# Shaping a minibinder against a DUF7660 protein

The target is a DUF7660 domain-containing protein, or possibly one domain of it. Its site spans helices and loops, mixing acidic side chains with nonpolar patches.

Target sequence: MSNDALDPFKEVMTRESLAAMIHGLCDDFHRRGEEWENRTVEDYLGALAAWITDSPGSYRYLGEEMPPDGDWTFFARALSAAVVYE

Starting binder, 93 residues: GEEEEGMSLEEKKERLVRILIRAKRFLPIPLDEVLRFLRERLGEEIEEEGLEEAIESLSLRDLVEIARIYAKGEFSHSPKFHRLLESLERSLQ

Predicted starting complex, target first:
Amino acid sequence: MSNDALDPFKEVMTRESLAAMIHGLCDDFHRRGEEWENRTVEDYLGALAAWITDSPGSYRYLGEEMPPDGDWTFFARALSAAVVYE
Amino acid sequence: GEEEEGMSLEEKKERLVRILIRAKRFLPIPLDEVLRFLRERLGEEIEEEGLEEAIESLSLRDLVEIARIYAKGEFSHSPKFHRLLESLERSLQ
Repeated sequence: MSNDALDPFKEVMTRESLAAMIHGLCDDFHRRGEEWENRTVEDYLGALAAWITDSPGSYRYLGEEMPPDGDWTFFARALSAAVVYE
Repeated sequence: GEEEEGMSLEEKKERLVRILIRAKRFLPIPLDEVLRFLRERLGEEIEEEGLEEAIESLSLRDLVEIARIYAKGEFSHSPKFHRLLESLERSLQ
């Protein structure tokens, strides 16, 4: 499989698709967790917070409007990025 | 930054390599530009599937240059990424 279910370019727009995406993250960690940059709960949560803090820049790069409130796609992007974000 | 204080040059290089290799699975990267750079520097036809091996083979100077290409994308606003990159750039001076 050249790509996995954790591709951050997928649109995640519903509660159900977010849950499925997170299950994909769990599966990827089980299979390839040693390849994650942020492999502990502490590292992952730290990276998640860092990406969320920096996310206005990410949305400017993508040319998209930052959502004003909670947003399924935003959470999916954050959770995916936290695997490798520095 | 804080990352510089606890890491050797080789550890910083290895960390940058990991970030660049893993990034495309989890966040956007400028893939076409990255592949063009690698083909030019290595004199080989490099496809996406060969990206990991290609990045692992780069000299530190070329690694810093390709990291600047990545910095045009998602990492453009990551202070930790830029501090790591700047630390490695200083070692080339």

All structures here are computed models, and every binding outcome is a prediction drawn from them.

At the start, binder helix 2 sets R15, R18, R22 and R25 against the target's acidic D28, E35, E37 and E86. Binder F26, L27 and P28 cover nonpolar surface, while the loop carrying binder E74 and S78 reaches target W51, S58, Y85 and E86. Each step makes substitutions in the parent, meaning the best binder so far.

## 1. What do I66->V and F75->Y do?

They are predicted to stabilize the complex, and both are carried forward. Binder F75 only grazes target E86, whereas Y75 rests on target Y85 and hydrogen-bonds to the V84 backbone. Binder position 66, in helix 5, has no steady contact either way. The added hydroxyl is a plausible cause, though the substitutions are not separated.

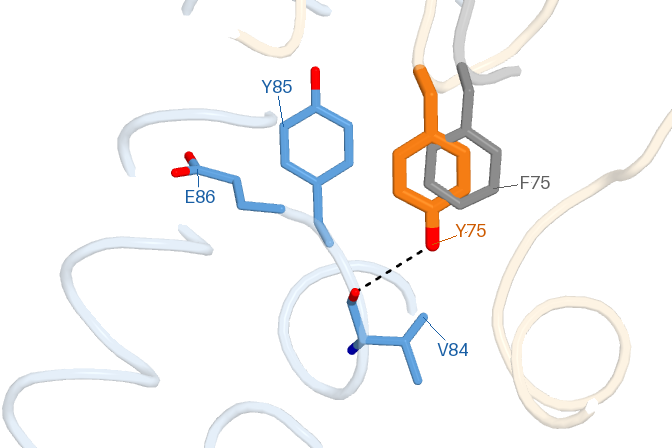
F75->Y near target V84, Y85 and E86, with the old side chain gray, the new one orange and target residues blue. Here and below, any dashes link polar atoms that lie close in one sampled model; the text follows the consensus of the predictions, so the two can differ.

## 2. How do K24->I and E74->G fare?

The pair ranks worse, so the parent stays. Binder E74 hydrogen-bonds to target W51 and S58, and glycine gives up both bonds. Binder K24 has only a glancing contact with target L6 to lose, which suggests that the loop substitution matters more.

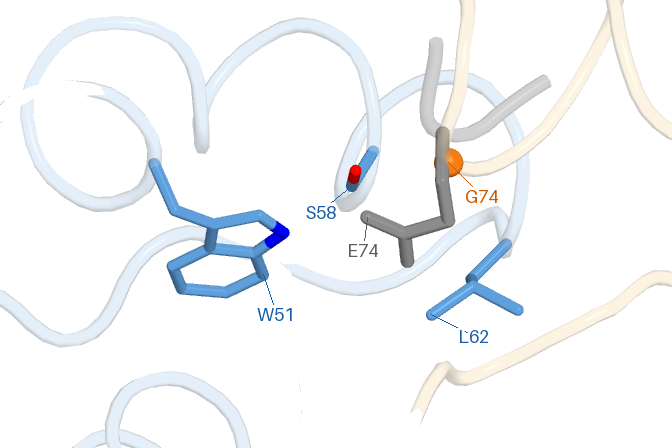
E74->G beside target W51, S58 and L62.

## 3. What follows from F26->T and P28->R?

Predicted binding is greatly reduced. In the parent, binder F26 lies against target L25, V83 and V84, and binder P28 against target D7 and L62. The variant cannot be placed reliably. Shrinking the aromatic side chain or bringing a charge to this largely nonpolar surface could each be responsible.

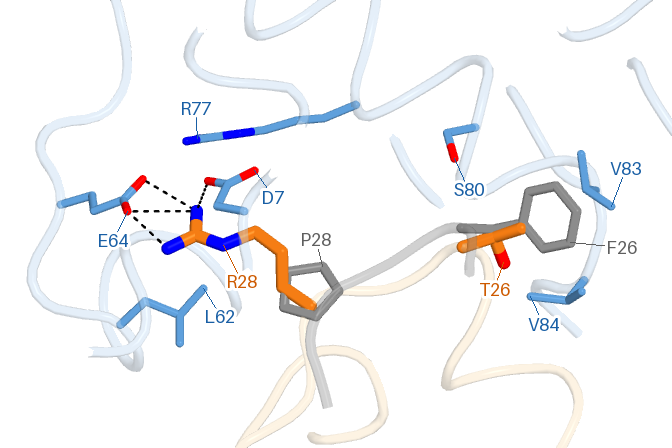
F26->T and P28->R with target D7, L62, S80, V83 and V84.

## 4. What does G73->Q do?

It is predicted to diminish binding. Binder G73 hardly reaches target Y61. Glutamine settles against that ring, but binder E74 stops packing against target S58. The loop may need glycine's backbone freedom to position its neighbor.

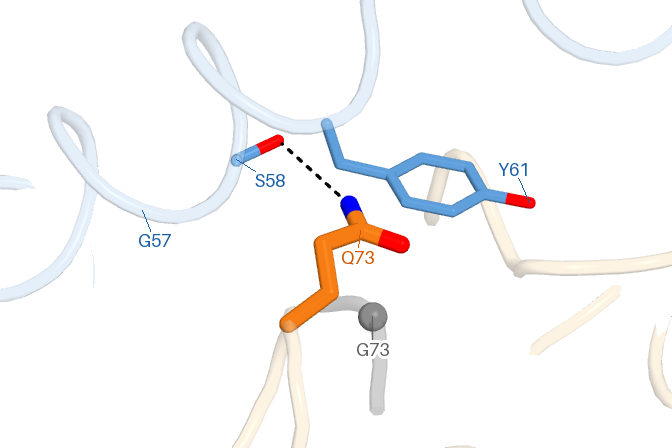
G73->Q near target G57, S58 and Y61.

## 5. How do E74->H and F81->R compare with the parent?

They are inferior by the score. Binder H74 leans on target Y61 but lacks glutamate's hydrogen bonds, and binder Y75 comes off target Y85. Binder position 81, in helix 6, only skims the target before and after, so the losses in the loop seem the likelier cause.

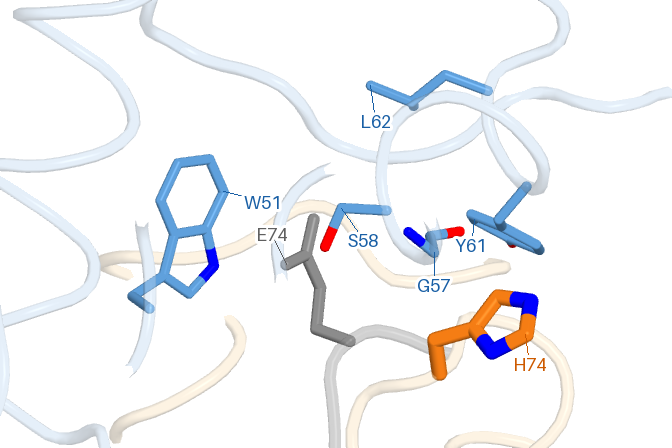
E74->H among target W51, G57, S58, Y61 and L62.

## 6. What happens with E74->L?

This substitution is predicted to destabilize the complex severely, and no dependable pose emerges. Leucine's side chain cannot hydrogen-bond to target W51 and S58 as glutamate's does, and its branched bulk may fit poorly there.

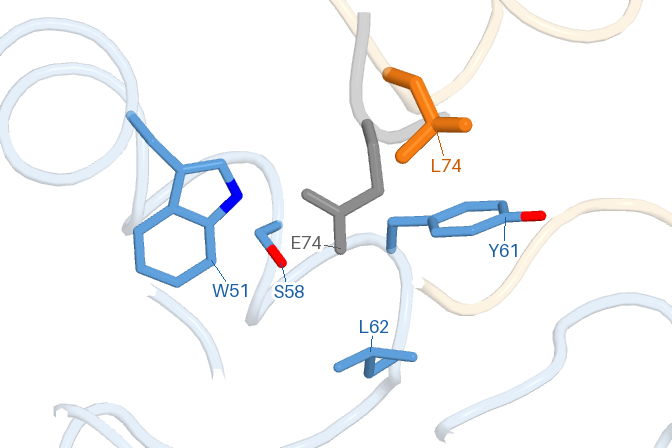
E74->L laid onto the parent's pose, with target W51, S58, Y61 and L62.

## 7. Where do I29->H and Y75->F rank?

They rank worse. Binder position 29 brushes target L6 and Y61 with either side chain. Binder F75 still meets target Y85 but loses the bond to the V84 backbone, while binder H77 gains one to target R60. As in step 1, the hydroxyl looks useful without being tested alone.

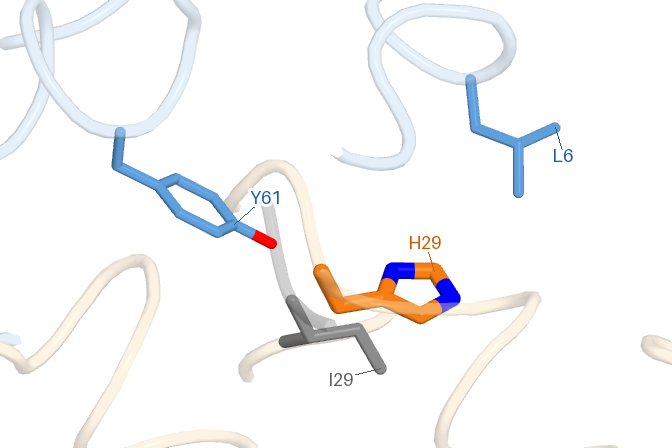
I29->H beside target L6 and Y61.

## 8. What is the effect of H77->D?

Predicted binding is greatly improved, and this design becomes the parent. Like histidine, binder D77 sits against target D54 and G57, but it adds a salt bridge to target R60 and a hydrogen bond to the G57 backbone. Binder S76 also bonds to target R60, and binder R22 and K80 gain salt bridges to target E37 and E86, respectively. A short carboxylate facing arginine probably anchors the loop.

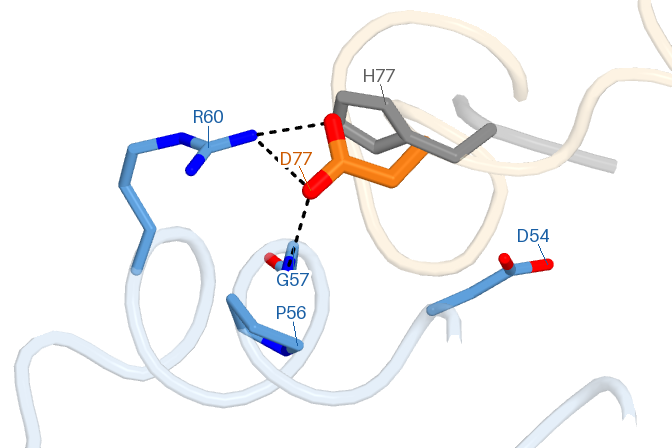
H77->D with target D54, P56, G57 and R60.

## 9. How does E74->A fare?

It is inferior by the score. Alanine gives up the hydrogen bonds to target W51 and S58, and the new links from binder S76 and K80 disappear too. Trimming this side chain appears to loosen the surrounding loop.

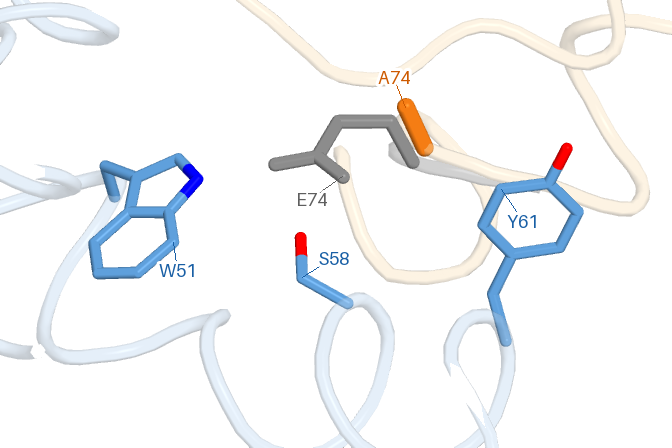
E74->A near target W51, S58 and Y61.

## 10. What do I29->V and E74->P do?

Together they are predicted to boost binding, and both enter the parent. Binder P74 loses the bond to target W51, but hydrogen-bonds through its backbone to target S58 and rests on Y61. Binder V29 keeps a backbone bond to target Y61, which binder P30 now touches as well. Proline may hold the loop in a suitable shape, although valine could share the credit.

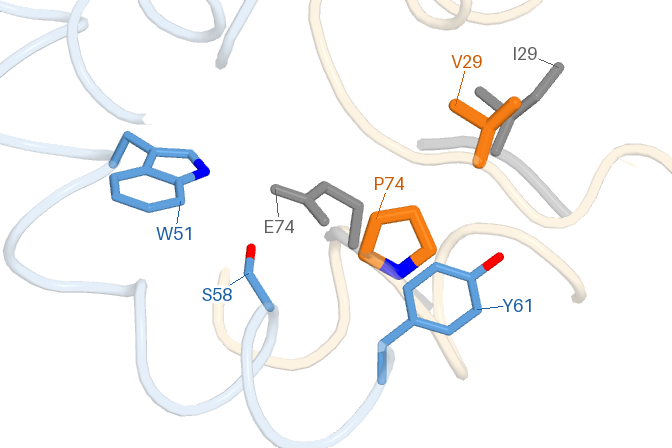
E74->P and I29->V with target W51, S58 and Y61.

## 11. What comes of R22->N and P28->F?

Predicted binding is reduced. Binder R22 bonds to the backbone of target E35 and pairs with E37, and the shorter, neutral asparagine does neither. Binder F28 keeps target L62 but trades P8 and F9 for L6 and Y61. Either change could account for the decline.

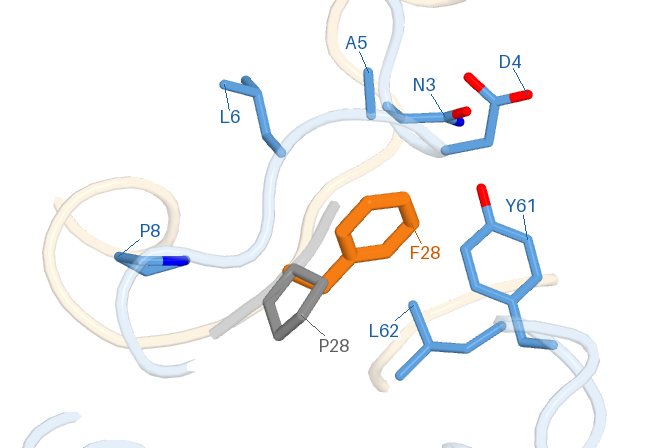
P28->F among target L6, P8, Y61 and L62.

## 12. How do K24->L and S78->I compare?

The variant ranks far worse. Binder L24 gains contact with target L6, and binder I78 with target Y85, but serine's hydrogen bond to the target E86 backbone is gone. The binder also shifts, parting its V29 from target Y61 and its Y75 from target Y85. The added nonpolar contacts seem not to repay that disruption.

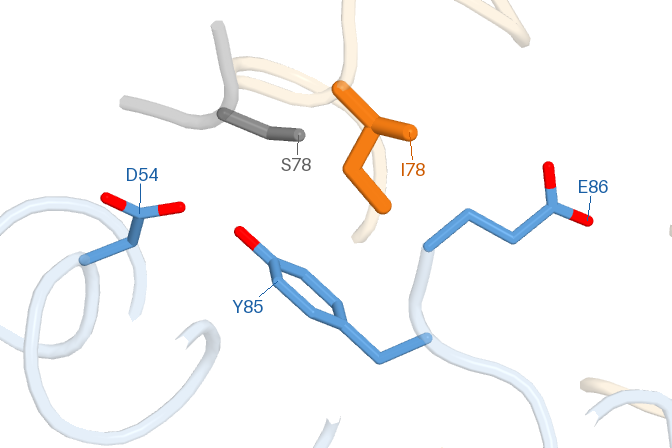
S78->I near target D54, Y85 and E86.

## 13. What does P74->F do?

It is predicted to diminish binding sharply. Phenylalanine spreads over target S58, Y61 and L62, yet the backbone bond to S58 disappears, as does the one from binder V29 to target Y61. Loop geometry probably counts for more here than added surface.

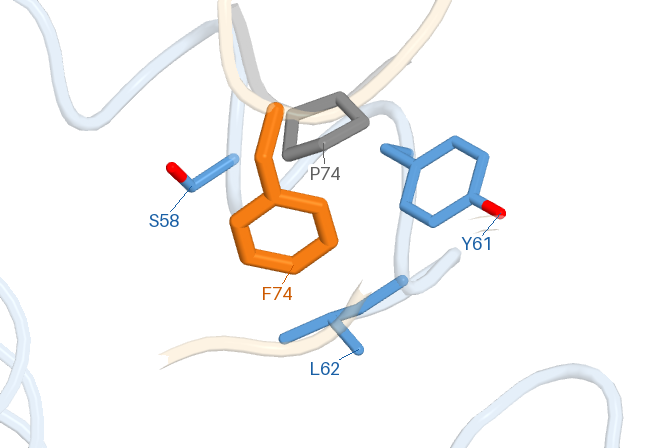
P74->F with target S58, Y61 and L62.

## 14. What happens with P28->V and P74->Y?

The pair is predicted to destabilize the complex greatly. It replaces the binder proline on target P8, F9 and L62 along with the one on target Y61. No trustworthy pose results, though step 13 suggests that an aromatic ring at binder position 74 contributes.

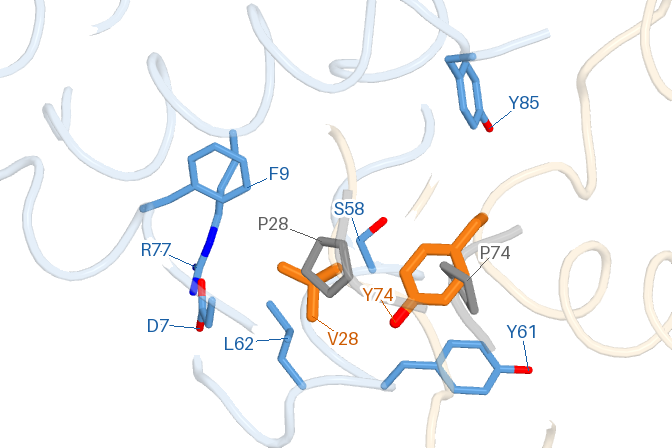
P28->V and P74->Y with target F9, S58, Y61, L62 and Y85.

## 15. Where does Y75->M rank?

It is far inferior by the score. Both side chains lie against target Y85, while binder V29 loses its bond to target Y61. A flat ring may brace the loop better than flexible methionine, but the contacts do not fully explain so large a drop.

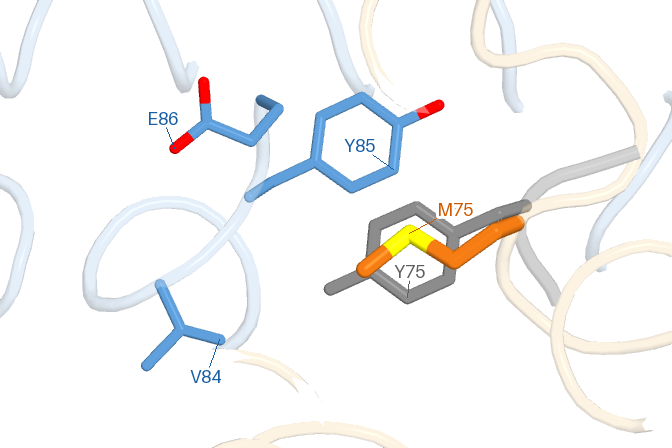
Y75->M beside target V84, Y85 and E86.

## 16. What is the effect of P74->S?

Predicted binding is reduced. Serine only grazes target S58, Y61 and Y85, without proline's backbone bond or packing. Small size alone seems insufficient, which points to the rigid ring as the useful feature.

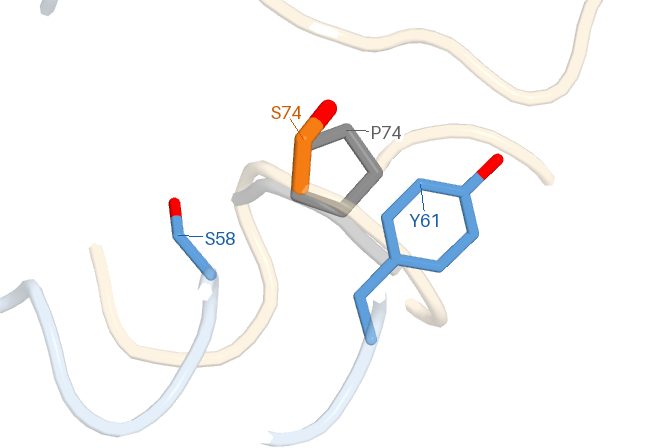
P74->S near target S58 and Y61.

## The resulting design

The best design comes from step 10. It carries I29->V, I66->V, E74->P, F75->Y and H77->D, and ranks far better than the start, with a confidently modeled interface.

Final sequence: GEEEEGMSLEEKKERLVRILIRAKRFLPVPLDEVLRFLRERLGEEIEEEGLEEAIESLSLRDLVEVARIYAKGPYSDSPKFHRLLESLERSLQ

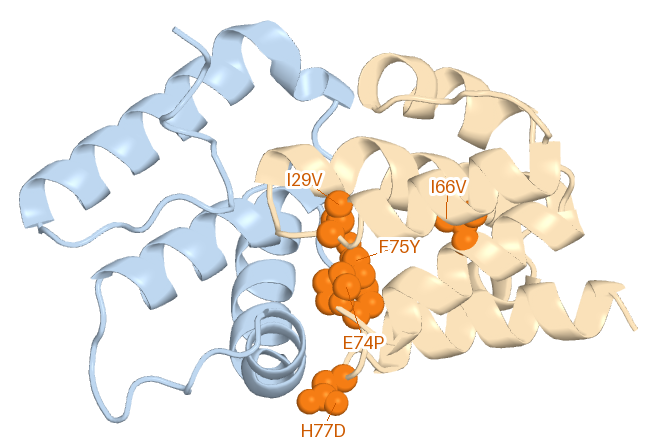
The whole final complex, with the target pale blue, the binder pale orange and side chains that differ from the start as orange spheres.

## What this target wants

The predictions favor aspartate at binder position 77, facing target R60, the one gain traced to a single substitution. In the same binder loop they favor glycine at 73, tyrosine at 75 against target Y85, and proline at 74, introduced alongside V29. Glutamate also serves at 74, and both residues hydrogen-bond to target S58.

The favored design also keeps helix 2 arginines against the target's acidic residues, binder F26 and P28 on nonpolar surface, and binder S78 bonded to the target E86 backbone. Support for these comes only from modeled contacts and paired substitutions.

The predictions argue against bulky side chains at binder position 74, small ones there that lose the bond to target S58, and extra nonpolar contact gained at the cost of the loops' hydrogen bonds.